# Mutating a minibinder against a Micrococcaceae BFN domain protein

Our target is a BFN domain-containing protein from Micrococcaceae, possibly just one domain of it. The site combines strands and loops near its N-terminus with a strand and helices near its C-terminus.

The target sequence: MIPVSITGVRVELPSTQPVVLVGEIEGNRQIPIWIGAPEASAIAMAQQGIETERPLTHDLFINTLAATGVSIDRVEINRVEGAVFYSSLVLSNGSRIDARTSDALALSLRAGAPVFCDESVMEETGIVPERVDDDVIEDEEKLKEFREFLDTIDPEDFAS

We start from a 72-residue minibinder: RSRRERIVELLRSYLEDYIRLLRERERPYLTLTIESDSGKQYVIEFFLDPDGDVHVFLFLPDGSVFVFTVPN

Predicted structure:
């Protein structure tokens, strides 16, 4: 099992599925996991320390466990089939609970529980970020036009 | 066509070489940092999903994110 952490959440208005990035703590590989909007929101809120007046579903789940004397010891990302990731919540009472990885990650942040990834999942789906620069565009006129075009883009253009 | 659709069309045109480069990689994730003409910094991320579609995330200077997909 490889220790991993959530390195970011990428969210689009409203026509594409969000993606969460899960990266090796001691390494450079990252796993992109496409998730639902509710889970992406839950992850983003936890990372930013945003708390609501009333508990949301993932908060309620943690509160319910705590009321019964149980905590989450860790999250394990066990396997992937196609684009579907399978995870387990490993509980303090020894129970293993099957979970969508998106929910397991949202819960891990709230519980302060470590996340681990099976080596096979990282081997199959792990990617290494590659930095590129503007020299991939060899046409200098095209590059100049692109730089000018970027100045015309406004956040309001995407909010419609 | 909406302004969003026109912007997407232009972005696909300007970024076509990066999308091609991404598809040539075996598990590609590209990150581009580029300055606009006025000196504003943009970050663009490219992901290839298991179906072969390319997801492009454009990070605007104010922190907002625009995303579009280029089908396989």
């Amino acid at each position: 099992m490889i220790p991993v952490s959530i390195t970011g959440v990428r969210v689009e208005l409203p026509s594409t599925q969000p993606v969460v990035l899960v990266g090796e703590i001691e390494g450079n590989r990252q796993i992109p996991i496409w998730i639902g909007a509710p889970e992406a929101s839950a992850i983003a809120m936890a990372q930013q320390g945003i708390e609501t007046e009333r508990p949301l579903t993932h908060d309620l789940f943690i509160n319910t466990l705590a009321a019964t004397g149980v905590s989450i010891d860790r999250v394990e990302i066990n396997r992937v089939e196609g684009a579907v990731f399978y995870s387990s919540l490993v509980l303090s009472n020894g129970s293993r609970i099957d979970a969508r990885t998106s929910d397991a990650l949202a819960l891990s942040l709230r519980a302060g529980a470590p996340v681990f990834c099976d080596e096979s999942v990282m081997e199959e789906t792990g990617i290494v970020p590659e930095r590129v620069d503007d020299d991939v565009i060899e046409d200098e006129e095209k590059l100049k036009e692109f730089r000018e075009f970027l100045d015309t883009i406004d956040p309001e253009d995407f909010a419609s | 066509r909406s302004r969003r659709e026109r912007i997407v069309e232009l972005l696909r045109s300007y970024l076509e070489d990066y999308i091609r480069l991404l598809r040539e990689r075996e598990r590609p994730y590209l990150t581009l940092t580029i300055e606009s003409d006025s000196g504003k910094q943009y970050v663009i991320e490219f992901f290839l999903d298991p179906d072969g579609d390319v997801h492009v995330f454009l990070f605007l200077p104010d922190g907002s994110v625009f995303v579009f997909t280029v089908p396989n």

Structures and effects alike are computed, not measured: each outcome reflects how a predicted interface scores. Every candidate mutates the parent sequence, our best binder so far, and is compared with it.

## Y18→F/L32→A/I44→F

We begin with the binder's Y18, which lies against target V132, V136 and I137 and hydrogen-bonds to the D133 backbone. Binder L32 meets target V132 and D133, while I44 grazes target F146.

The candidate scores level with the parent sequence. F18 keeps the nonpolar contacts, A32 touches less, and F44 settles against target F146. The tyrosine's hydrogen bond seems dispensable.

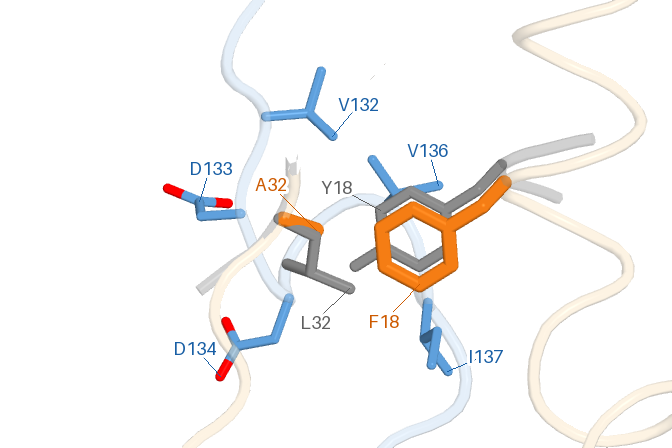
Y18→F and L32→A near target V132, D133, V136 and I137, with old side chains gray, new ones orange and target residues blue. Here and below, any dashes link polar atoms that lie close in one sampled model; only those that persist from model to model count as bonds in the text.

## L10→A/R25→V/F66→M

Binder L10 rests on target F149, R25 forms a salt bridge with target E130, and F66 meets target F158.

These mutations are predicted to diminish binding. A10 and M66 keep their partners, but V25 has no lasting contact. Reduced cover for the target's phenylalanines could be responsible.

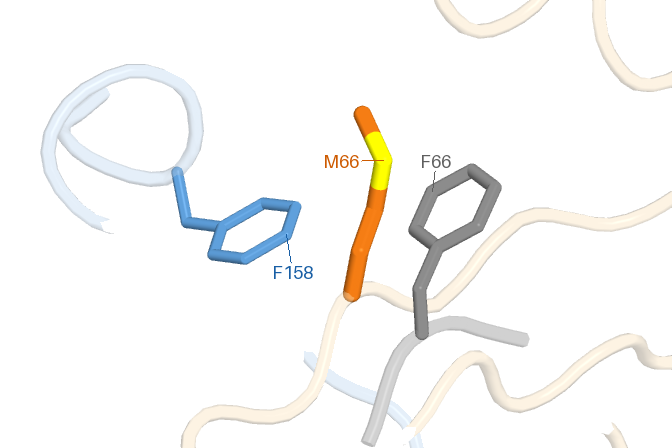
F66→M beside target F158.

## E45→D/D49→M

On the binder's second strand, E45 pairs with target R10 and D49 leans on target W34.

The result scores below the parent sequence. Both contacts persist, though binder H55 leaves target W34. Perhaps the shorter aspartate reaches the arginine less comfortably.

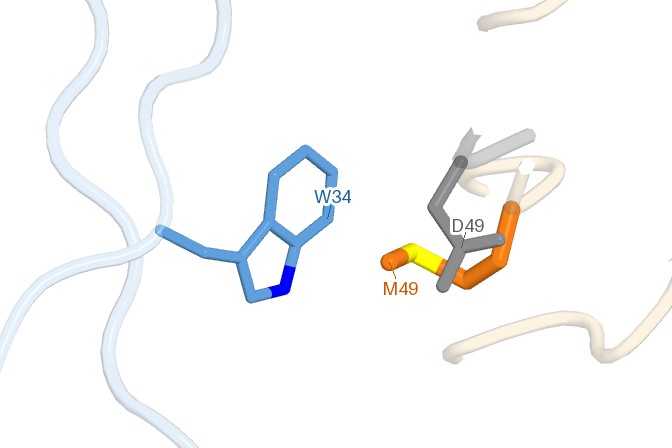
D49→M beside target W34.

## E35→S/Y42→H

Binder E35 hydrogen-bonds through its backbone to target R147. Y42 touches target L150 and bonds to its backbone.

Predicted binding is essentially unchanged. S35 keeps the backbone bond, which needs no particular side chain, and H42 stays on target L150 without the hydrogen bond.

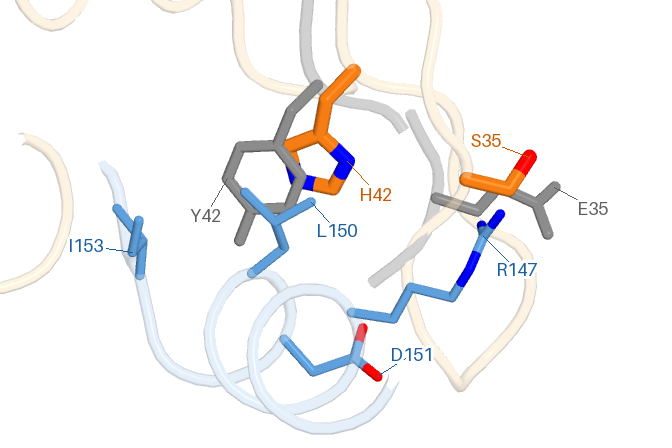
Y42→H and E35→S near target R147, L150 and D151.

## R6→E/T31→I/V67→A

Binder R6, in the helix, has no stable partner. T31 pairs backbone to backbone with target E130 and V132, and V67 touches target E12.

This candidate scores above the parent sequence and replaces it. E6 remains unengaged, I31 keeps the strand pairing and adds nonpolar contact with target P129, and A67 gains a backbone bond to target E12. Either addition might help, but we cannot apportion credit.

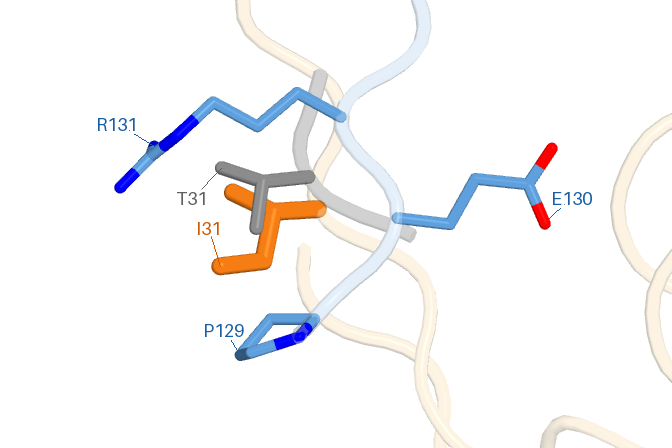
T31→I alongside target P129, E130 and R131.

## L11→F/L15→M

Back in the binder's helix, L11 sits against target F149 and L15 against target F146.

Together the mutations are predicted to diminish binding. M15 keeps its partner, while F11 also reaches target F146, L150 and I153. More contact need not mean a better fit; the ring may crowd these helices.

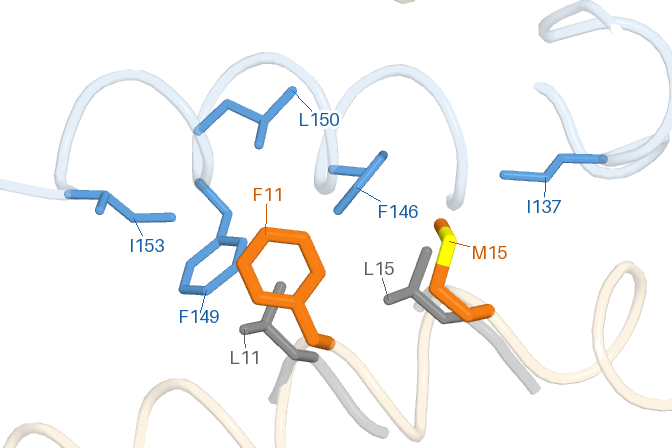
L11→F and L15→M among target F146, F149, L150 and I153.

## R3→T/S38→R

Binder R3 makes a salt bridge with target D157 and bonds to the T152 backbone. In a loop, binder S38 bonds to target D151 through both side chain and backbone.

The score holds steady. T3 merely touches target D157, and R38 keeps only the backbone bond, so these polar side-chain links appear to contribute little.

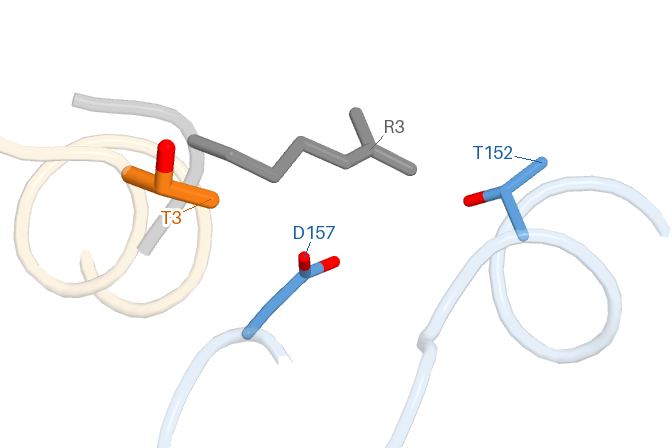
R3→T near target T152 and D157.

## I31→Y/S64→L

We return to binder I31, on the paired strand beside target P129. Binder S64 only brushes target P155.

The pair scores below the parent sequence, although Y31 spreads across target P129, E130 and R131 and L64 engages target P155. Threonine and isoleucine both branch at the beta carbon, which suits strands, so losing that shape may matter.

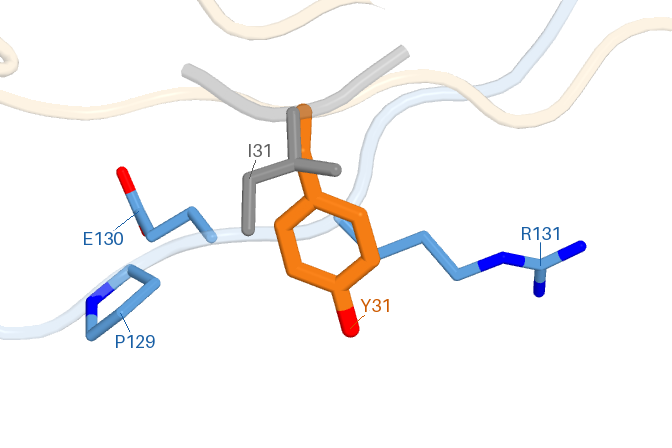
I31→Y alongside target P129, E130 and R131.

## Y14→F

The binder's Y14 nestles among K142, E145, F146 and F149 on a target helix.

Removing its hydroxyl leaves predicted binding about the same. F14 has the same neighbors, suggesting that the ring does the work.

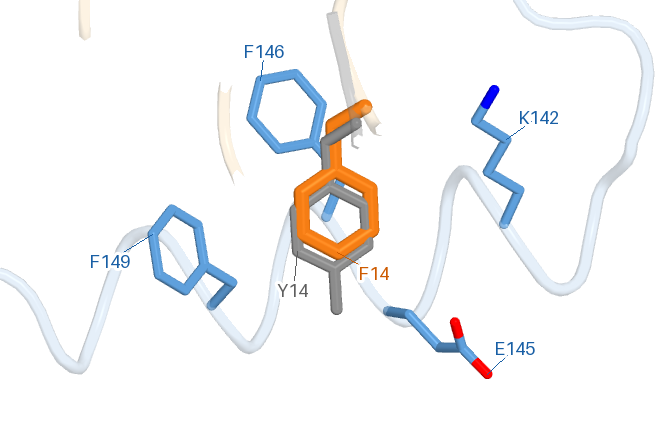
Y14→F against target K142, E145, F146 and F149.

## Y18→F/Y42→I/L60→Y

Binder Y18 covers target V132, V136 and I137, Y42 holds target L150, and L60 touches target I153, P155 and F158.

This candidate ties with the parent sequence. F18 and I42 retain their nonpolar contacts. Y60 keeps only target F158 but picks up the L150 backbone bond that position 42 loses, possibly compensating.

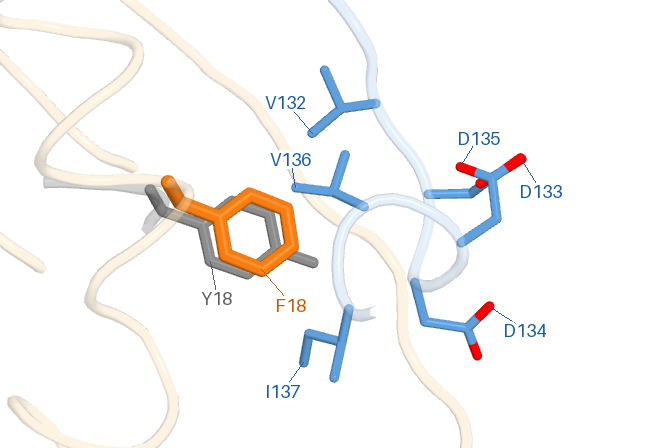
Y18→F near target V132, D133, V136 and I137.

## Y18→H/Y42→F/F66→A

The binder's Y18 and Y42 change again, now with F66, which lies on target F158.

Here the mutations are predicted to diminish binding. H18 loses target V132 and the D133 bond, while F42 and A66 keep their nonpolar partners. Since position 42 has tolerated larger changes, the more polar ring at 18 or the missing ring at 66 is the likelier cause.

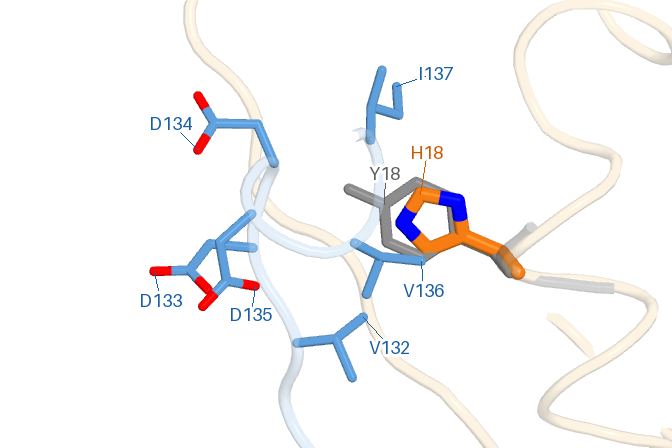
Y18→H near target V132, D133, V136 and I137.

## E45→D/D49→N

We revisit binder E45, paired with target R10, and D49, beside target W34.

The candidate falls below the parent sequence in score. D45 and N49 keep those contacts, leaving no clear explanation. Shortening position 45 is common to both attempts here, but so is losing the aspartate at 49.

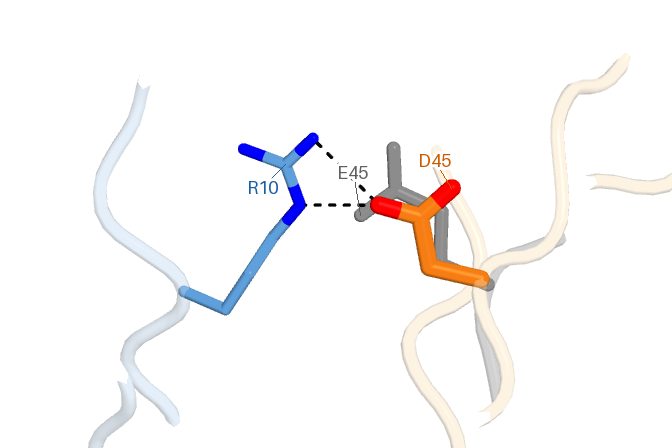
E45→D facing target R10.

## Y29→I

Binder Y29 starts the first strand, touching target L21, I127 and P129 and pairing with the E130 backbone.

This single mutation is predicted to boost binding, and it enters the parent sequence. I29 gives up target L21 but keeps the rest. A compact, beta-branched side chain probably suits both the strand and this nonpolar patch.

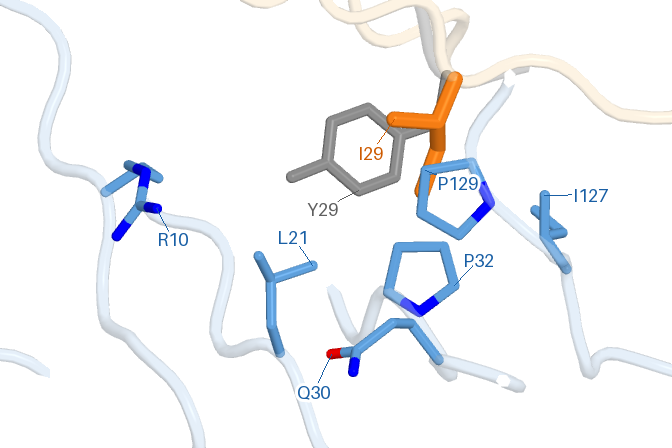
Y29→I near target L21, P32, I127 and P129.

## R25→N/E45→D/D49→E

Binder R25 bridges to target E130, E45 to target R10, and D49 adjoins target W34.

The combination scores far below the parent sequence. N25 loses its partner, D45 and E49 keep theirs, and binder P50 leaves target W34. Position 49 stays acidic, so lost charge there cannot explain all these declines. E45→D is a recurring suspect, though never tested alone.

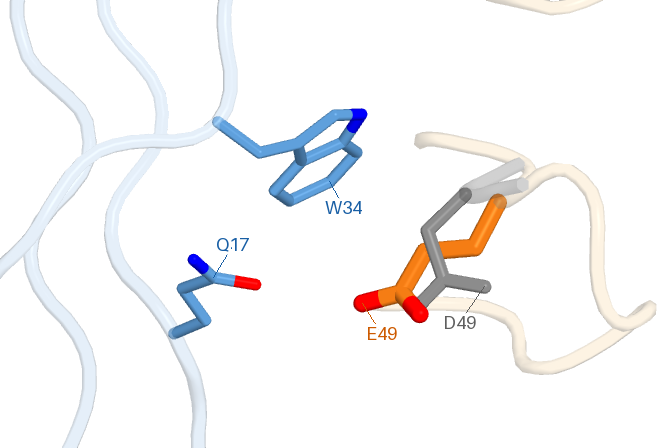
D49→E near target Q17 and W34.

## Y18→L/F68→Y

Binder Y18 spans target V132, V136 and I137, whereas F68 makes no consistent contact.

Changing both is predicted to diminish binding. L18 reaches only target V136, and Y68 skims target S15 and T16. Taken with the phenylalanine and histidine results, this suggests that position 18 needs a broad, largely nonpolar ring.

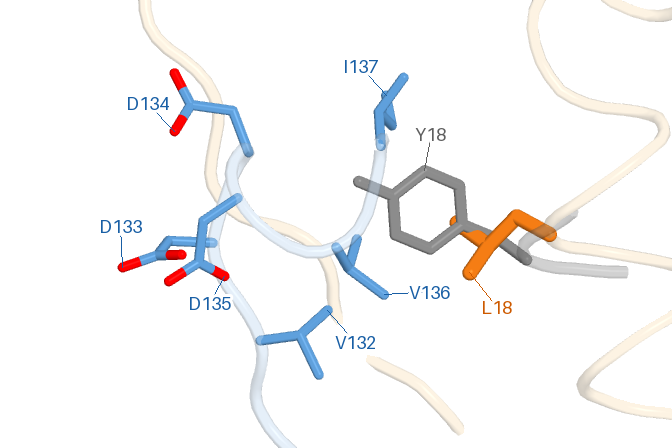
Y18→L near target V132, V136 and I137.

## T33→D/F57→Y

Binder T33 lightly touches target V132 and D133, and F57 lies against target R10.

This candidate scores above the parent sequence and takes its place. D33 forms a salt bridge with target R131, while Y57 extends to target E12 and T16. Charge pairing, a hydroxyl suited to polar surroundings, or both may help. Binder R25 loses its bridge to target E130, so that link seems inessential.

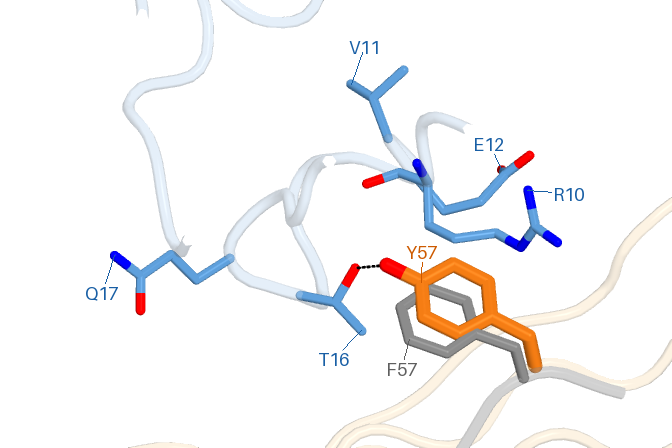
F57→Y near target R10, E12 and T16.

## E35→D/D37→S/A67→R

Binder E35 just reaches target R147. D37 makes backbone bonds with target R147 and D151, with its charge close to the acidic E148 and D151. Binder A67 touches target E12 and bonds to S15.

These mutations are predicted to diminish binding sharply. S37 removes the like-charge pairing, D35 bonds to target R147, and R67 bonds to the target's V11 backbone. However, binder positions 4, 67 and 69 lose their bonds to target S15, so the bulky arginine may be displacing that loop.

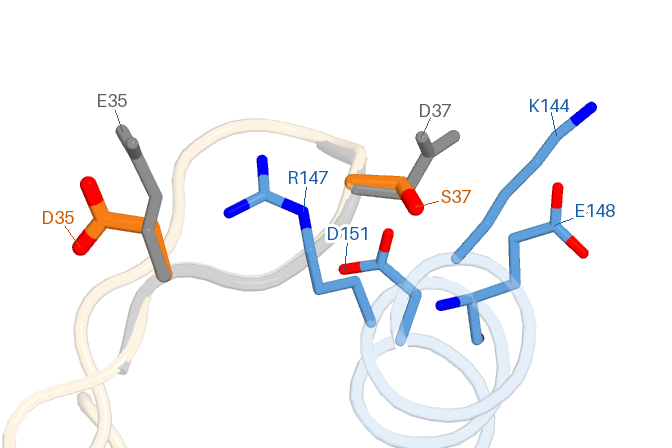
D37→S and E35→D near target R147, E148 and D151.

## What this target wants from a binder

The best design carries R6→E/Y29→I/T31→I/T33→D/F57→Y/V67→A. It scores far above the start, with a confidently predicted interface.

Its sequence: RSRREEIVELLRSYLEDYIRLLRERERPILILDIESDSGKQYVIEFFLDPDGDVHVYLFLPDGSVFAFTVPN

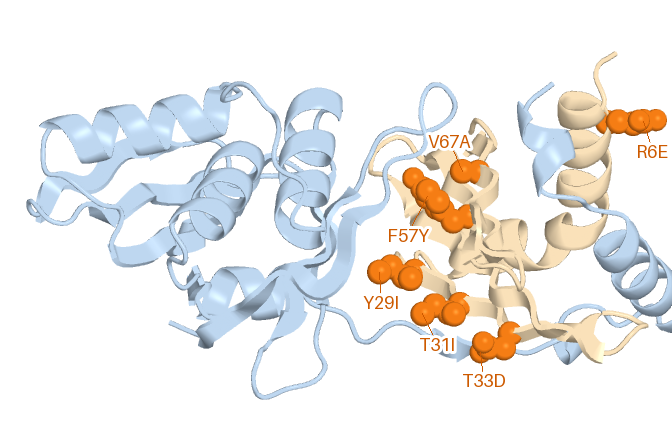
The final complex, with the target pale blue, the binder pale orange and side chains that differ from the start as orange spheres.

The predictions favor a binder strand paired with the backbone of target E130 and V132. Isoleucine at binder position 29 has the clearest support. Isoleucine at 31 and an aspartate at 33, facing target R131, come from improvements shared with other mutations.

They also favor nonpolar cover for the target's helices: leucines at binder positions 10, 11 and 15 and a ring at 14 against target F146 and F149, tyrosine or phenylalanine at 18 over target V136 and I137, and phenylalanine at 66 on target F158.

Near the target's N-terminus, the preferred binder has E45 facing target R10, D49 beside target W34, and Y57 and a small residue at 67 by the target's E12 loop. Binder positions 3, 38 and 42 look more tolerant.

The changes to avoid, all inferred from combined mutations, are shortening binder E45, replacing D49, giving up the six-membered ring at 18 or 66, and adding bulk at 11, 31 or 67. In these predictions, a side chain's fit seems to matter more than how much it touches.